# Fitting an antibody to a nuclear transport factor 2 family protein

How does an antibody grip a surface where small hydrophobic side chains lie among hydroxyls, acids and bases? That is the problem on this nuclear transport factor 2 family protein from Burkholderiaceae, where the site spans helices, strands and a loop. All structures and outcomes here are computational predictions, with no experiment behind them.

Target: MEDHLLILHLLQDYLDALHKGDATSLSEVFDADAAVIGMVRGEAVHKPVATYLDGVANRKSPQALGEPYRMQILSVQVVGHIASANVHVPLLGNNYYNFLSLRKRDGRWWIVNKLYAHVDT

Starting antibody Fv: VH: QVQLVQSGAEVKKPGSSVKVSCEASGVTFSKSAFSWVRQAPGQGLEWMGGINLVFDAANYAQKFQGRVTITADGLTSTVYMELSRLRSEDTAVYFCARADLFSFSTPHGLDIWGQGTMVTVSA VL: DIQMTQSPSSLSASVGDRVTITCRASQSVNFALNWYQQKPGKAPSLLIFSNKNLASGVPSRFSGSGSGTDFTLTISSLQPEDFATYYCQQYFLGKYTFGQGTKVEIK

Predicted complex (target, then binder):
Amino acid sequence: MEDHLLILHLLQDYLDALHKGDATSLSEVFDADAAVIGMVRGEAVHKPVATYLDGVANRKSPQALGEPYRMQILSVQVVGHIASANVHVPLLGNNYYNFLSLRKRDGRWWIVNKLYAHVDT
Amino acid sequence: QVQLVQSGAEVKKPGSSVKVSCEASGVTFSKSAFSWVRQAPGQGLEWMGGINLVFDAANYAQKFQGRVTITADGLTSTVYMELSRLRSEDTAVYFCARADLFSFSTPHGLDIWGQGTMVTVSA
Amino acid sequence: DIQMTQSPSSLSASVGDRVTITCRASQSVNFALNWYQQKPGKAPSLLIFSNKNLASGVPSRFSGSGSGTDFTLTISSLQPEDFATYYCQQYFLGKYTFGQGTKVEIK
Repeated sequence: MEDHLLILHLLQDYLDALHKGDATSLSEVFDADAAVIGMVRGEAVHKPVATYLDGVANRKSPQALGEPYRMQILSVQVVGHIASANVHVPLLGNNYYNFLSLRKRDGRWWIVNKLYAHVDT
Repeated sequence: QVQLVQSGAEVKKPGSSVKVSCEASGVTFSKSAFSWVRQAPGQGLEWMGGINLVFDAANYAQKFQGRVTITADGLTSTVYMELSRLRSEDTAVYFCARADLFSFSTPHGLDIWGQGTMVTVSA
Repeated sequence: DIQMTQSPSSLSASVGDRVTITCRASQSVNFALNWYQQKPGKAPSLLIFSNKNLASGVPSRFSGSGSGTDFTLTISSLQPEDFATYYCQQYFLGKYTFGQGTKVEIK
């Protein structure tokens, strides 16, 4: 119950930081050992979160480009100290979906894995 | 094997420039970041700048902004550091070091270091 | 640039002692903190990455802890081969900064 609300706030912070290109705020919701895994237009992605954050910092953000915020939280499932979340992230000409894995540590939730893909429309 | 081999020692006059090379072997060059770190005699480590080859981005410490240029040649897997307007205070050993940005065993750790290049600046 | 301040600048200890070195960042670096060991005449070597993870081949007597701005390197039982200078280093968002170093001398 309370955990579900904590995760919704974390996901909102995550989506807002993606829109703003705010790598500092993103670093605050990821576990340091998190992985980012995905498929973008046929290219496999598998990188540590620190490298993913470098990418966010080295691109123009959706906000700087004047893109509308169209991101949505689709689902959240919490089981004890673990959770999964699905979010829709249309951004920078891509139709991304993220499957996020989360873990609770010391009363706080952290993203430990981001699995994502671009889905053609 | 994995190694970074740097160019040899240099003796320079104040006001001149030096360009040090760092040839990488046994690494995935395009997935690496390279740093240049200097150490004056008896002093600590000082980061000068680096180049992130994943995003083709160079960053420089504020102290060296405008005097240092870091470049890379992917065909030869070589990184270069050029320091201009040399002063006696620039006398140091200059190291190149590499991080594998896609490694999960040492992400963003400078896990491979070159042997160092002594640059002496004297009038 | 983020400033990294190590304490102490130097220390002397006996074999078997517990040694603690601290590092403070001028602003939060979250989990982006490494530790290096450097012996005289040698290039530095990576000891700890991402605050707490041991690099390959590093003995378990070494440990790292902390987050945000305050970080600690601990050697639980000092060995003769551990006399060296130790540096913390932040790597937050592609600009690196080293601490000034801590020289560990064996009594």

Heavy-chain residues carry H:, light-chain residues L:, and target residues no prefix. Numbering is sequential along each chain. Each variant is made from, and compared with, the working design, which is the best so far.

## CDR-H3 and the flanking loops

What does H:F102L+H:F104I do? Computed binding goes down. In CDR-H3, H:F102 lies against H46, K47 and T51, and H:F104 covers A35, H46, K47 and P48. Leucine keeps only K47, and isoleucine just grazes H46 and P48. Broad rings probably cover this strand surface better than branched chains.

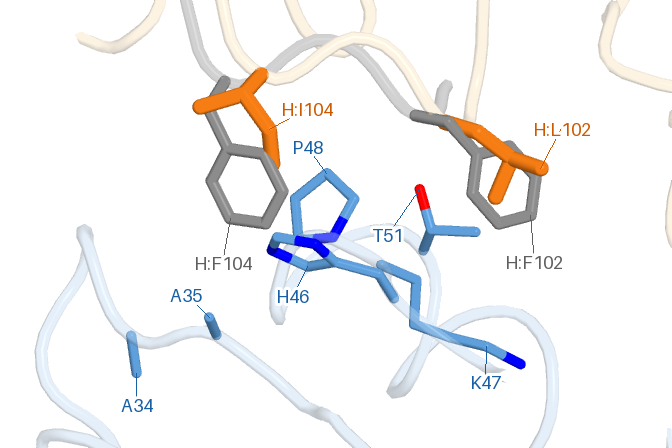
H:F102L+H:F104I near H46, K47 and P48, with old side chains gray, new ones orange and target residues blue. The close-ups each come from a single predicted structure, whose polar contacts are dashed; only those that persist from model to model count as bonds in the text.

How does H:S103A+L:S50E fare? It is predicted to be deleterious. H:103 only brushes P48 with either side chain. In CDR-L2, L:S50 has no lasting contact, while glutamate reaches A32 but sits close to D33. Repulsion between the acids is a plausible cause.

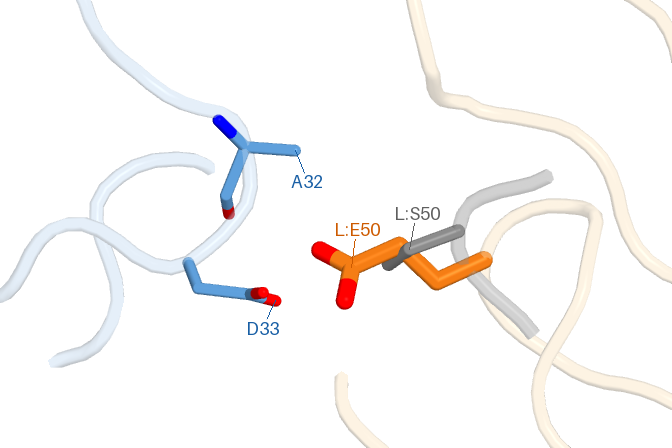
L:S50E beside A32 and D33.

Does H:A57T in CDR-H2 matter? It is predicted to be neutral and is not kept. Threonine turns a faint contact with N58 into a hydrogen bond, which may merely replace one with water.

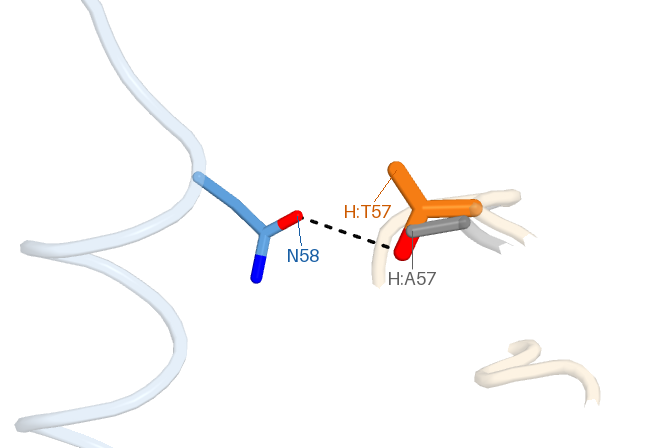
H:A57T beside N58.

What about L:N30R in CDR-L1? Computed binding goes up, and this becomes the working design. Asparagine hydrogen-bonds to S27. Arginine bonds to the backbone of S27 and F30 and rests against S27, E28 and W110. Its long reach and multiple donors seem suited to the carbonyls at this helix end.

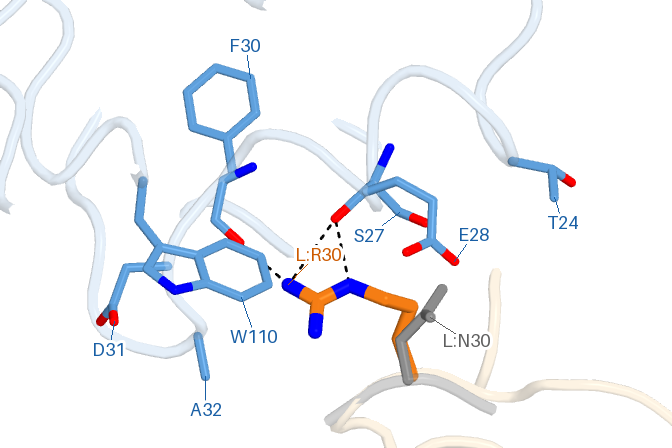
L:N30R with S27, E28, F30 and W110.

## The strand and the helices

What follows from H:F102D+L:L93S? Computed binding drops sharply. Aspartate hardly meets H46, K47 or P48, losing the ring's packing. In CDR-L3, serine gives up leucine's hold on A23 and L53 and only skims T24. Both mutations remove hydrophobic surface, so either could be responsible.

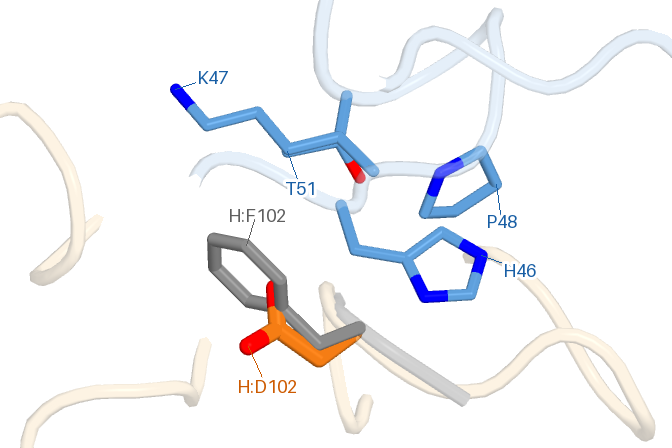
H:F102D near H46, K47 and P48.

And H:F55Y+L:V29K? The pair is predicted to be beneficial and joins the working design. In CDR-H2, tyrosine keeps phenylalanine's contact with D54 and G55, adds packing against T51, and hydrogen-bonds to K47 and the T51 backbone. H:N52 and H:H108 gain bonds to D54, though H:H108 loses one to the T51 backbone. L:K29 grazes T24, where valine had no stable contact. Tyrosine looks the likelier contributor, but is not tested alone.

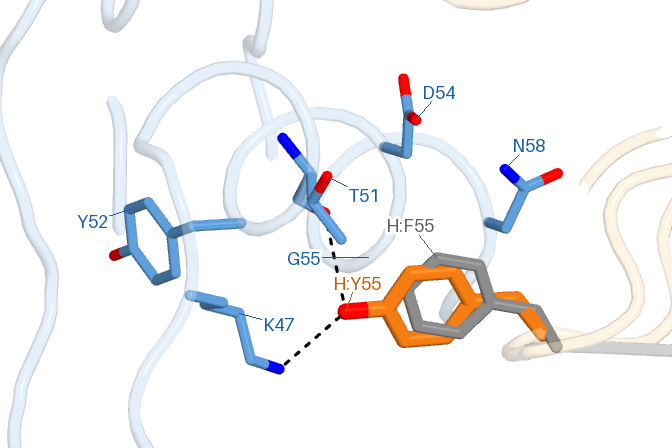
H:F55Y with K47, T51, D54 and G55.

How does H:L101G+L:L93F compare? It is predicted to be strongly deleterious. Glycine keeps the backbone hydrogen bond to T51, and phenylalanine adds T24 to leucine's A23 and L53. Elsewhere, L:F31 loses V49, L:F92 loses S27 and H:N52 loses D54. A looser CDR-H3 or a crowding ring might disturb the fit.

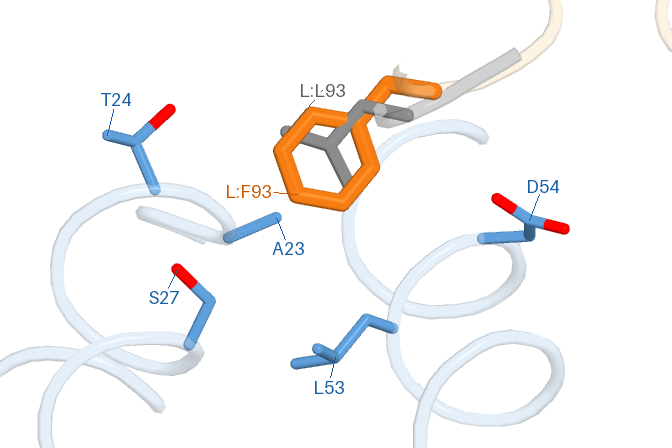
L:L93F near A23, T24 and L53.

What happens with H:F104V+L:Y91H? Computed binding falls steeply. Valine retains none of the ring's contacts with A35, H46, K47 and P48. In CDR-L3, histidine seems too short to maintain tyrosine's hydrogen bond to D54, and H:N52 and H:H108 also let go of that acid.

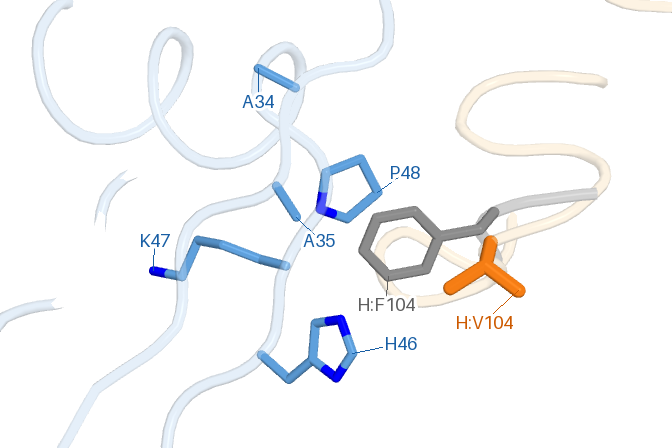
H:F104V near A35, H46, K47 and P48.

What is the effect of H:H108F+L:R30K? A large fall in computed binding. In CDR-H3, phenylalanine contacts A50 and T51 but cannot make histidine's hydrogen bond to D54. Lysine forms a salt bridge with E28 and leaves the nearby R108, yet forfeits arginine's backbone bonds and W110 contact. The new ion pair apparently cannot offset the combined losses.

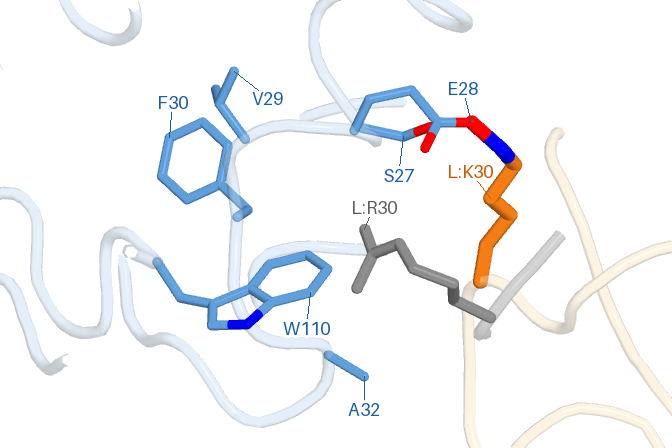
L:R30K with S27, E28, F30 and W110.

Where does H:F104Y+H:H108A lead? Computed binding goes down. Tyrosine preserves the ring's contacts and adds a hydrogen bond to the K47 backbone, while alanine loses both A50 and D54. That points toward H:H108A, although the mutations are not separated.

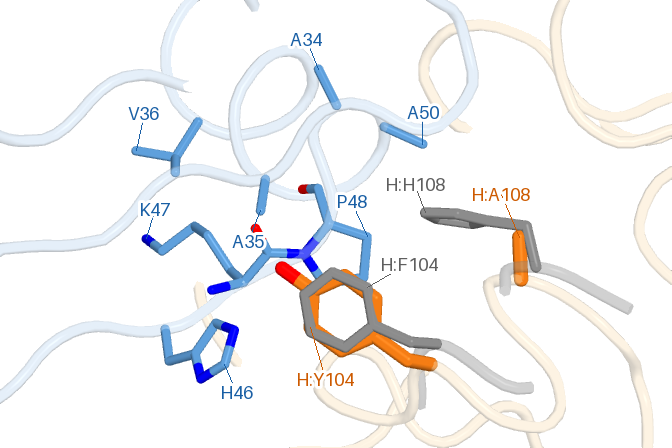
H:F104Y+H:H108A near A35, H46, K47, P48 and A50.

## CDR-L3 and its neighbours

How does L:Y91W+L:F92L turn out? The prediction is strongly deleterious. Tryptophan trades the D54 hydrogen bond for contact with A50, and leucine loses phenylalanine's seat on T24 and S27.

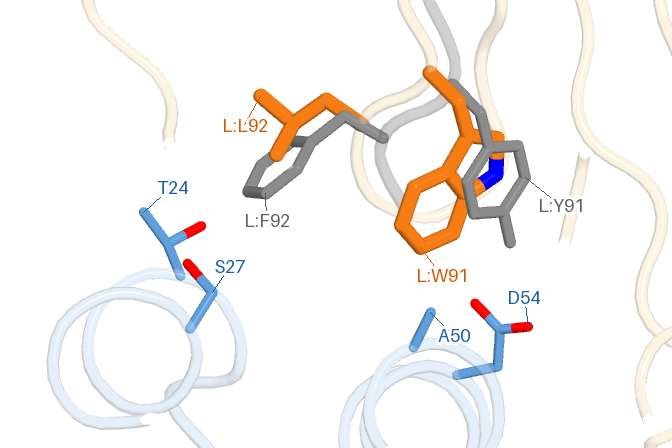
L:Y91W+L:F92L near T24, S27, A50 and D54.

What does L:F92M do alone? It lowers computed binding. Methionine makes only glancing contact with T24 and S27. Together with the leucine variant, this suggests that the helix surface prefers a flat ring to an aliphatic chain.

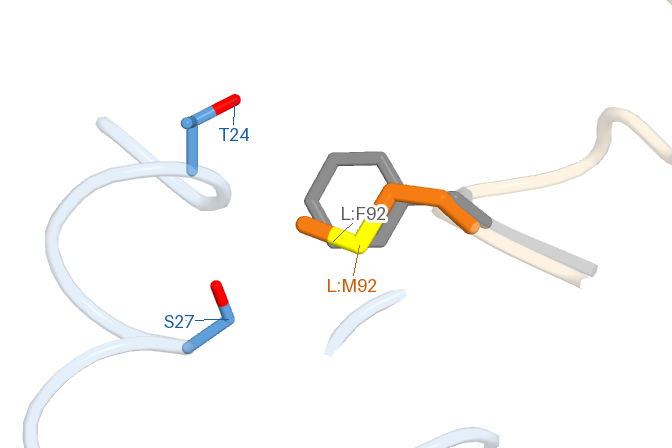
L:F92M beside T24 and S27.

What comes of L:K29R+L:L93Y? Computed binding declines substantially. Arginine swaps a faint T24 contact for faint ones with A50 and L53. Tyrosine keeps A23, hydrogen-bonds to T24 and reaches the target's A57, but loses L53. H:N52, H:A57 and L:F31 also shed contacts. As with phenylalanine, a ring at L:93 may shift the fit unfavorably.

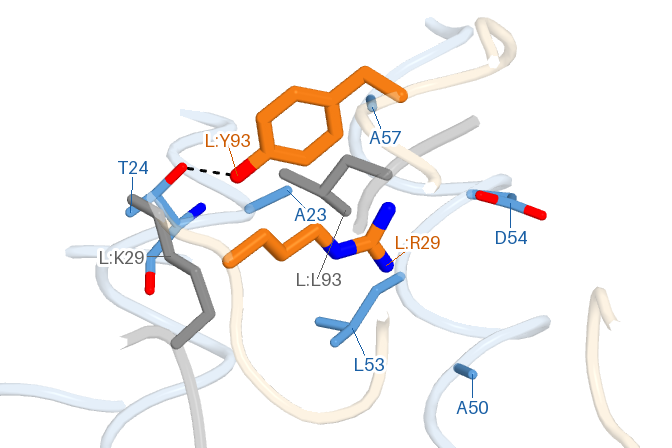
L:L93Y+L:K29R near A23, T24, A50, L53 and A57.

## CDR-H2 and CDR-H3

What about H:Y55D+H:F102Y? Computed binding rises, and both mutations enter the working design. Aspartate abandons tyrosine's bonds to K47 and T51, instead hydrogen-bonding to the G55 backbone and N58. H:Y102 contacts H46 and K47, where phenylalanine by now holds only K47. H:N52 and H:H108 lose their D54 bonds, so the contacts do not fully explain the gain or assign it to either mutation.

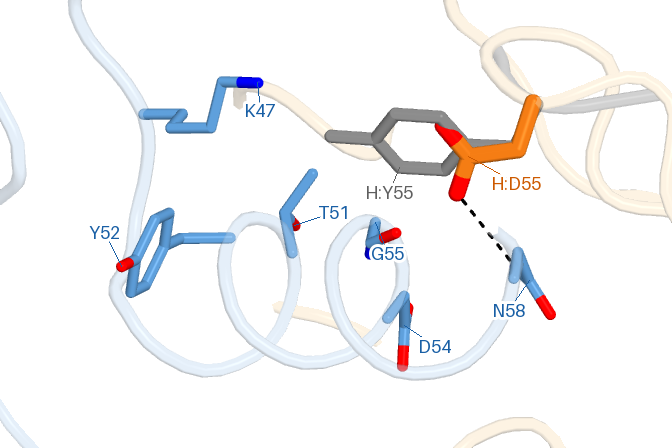
H:Y55D with K47, T51, G55 and N58.

How does H:D55T+H:Y102N fare? It is predicted to be highly deleterious. Threonine still touches N58 but makes neither of aspartate's hydrogen bonds. Asparagine only brushes H46, K47 and P48, echoing the weak coverage by aspartate at H:102.

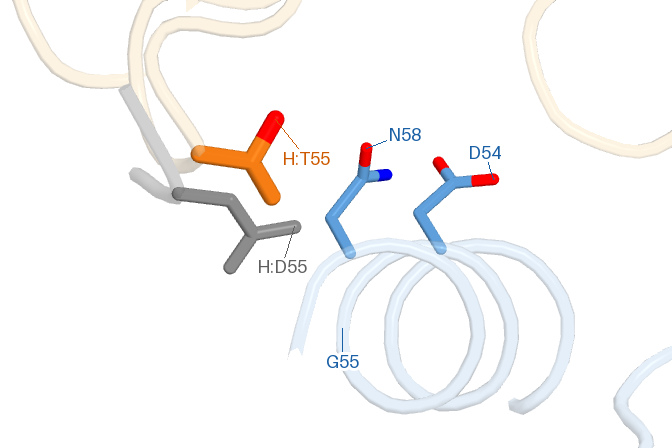
H:D55T near D54, G55 and N58.

## What the target asks of a binder

The best design carries H:F55D+H:F102Y+L:V29K+L:N30R. Its predicted binding is far better than that of the start, and its interface is modelled with confidence.

Final design: VH: QVQLVQSGAEVKKPGSSVKVSCEASGVTFSKSAFSWVRQAPGQGLEWMGGINLVDDAANYAQKFQGRVTITADGLTSTVYMELSRLRSEDTAVYFCARADLYSFSTPHGLDIWGQGTMVTVSA VL: DIQMTQSPSSLSASVGDRVTITCRASQSKRFALNWYQQKPGKAPSLLIFSNKNLASGVPSRFSGSGSGTDFTLTISSLQPEDFATYYCQQYFLGKYTFGQGTKVEIK

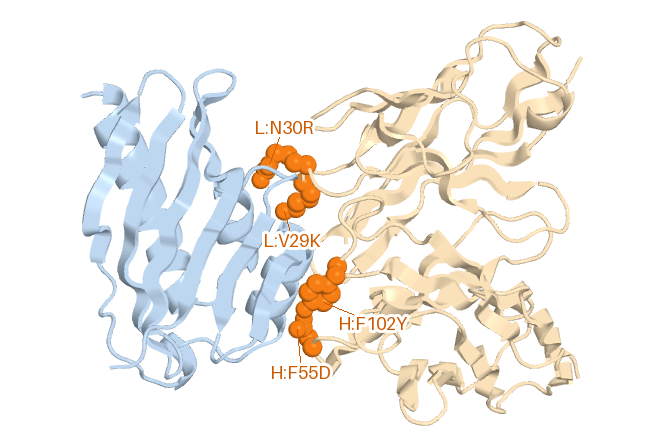
The final complex, with the target pale blue, the binder pale orange and side chains that differ from the start as orange spheres.

The predictions favor aromatic rings at H:102 and H:104 over the H46–P48 strand, and phenylalanine at L:92 against T24 and S27. Beside these, they favor leucine at L:93 for A23 and L53, while L:F31 covers A32, V49 and L53.

Among polar contacts, they favor arginine at L:30 for the S27 and F30 backbone, tyrosine at L:91 for D54, and histidine at H:108 beside A50 and T51. H:L101 supplies a backbone bond to T51. At H:55, tyrosine and aspartate each appear in an improved design, making different hydrogen bonds.

The predictions argue against replacing the rings with aliphatic or small polar side chains, putting a ring or serine at L:93, placing an acid beside D33, or giving up packing for an extra polar contact. Only the preferences at L:30 and L:92 rest on single mutations; the others are inferred from pairs and modelled contacts.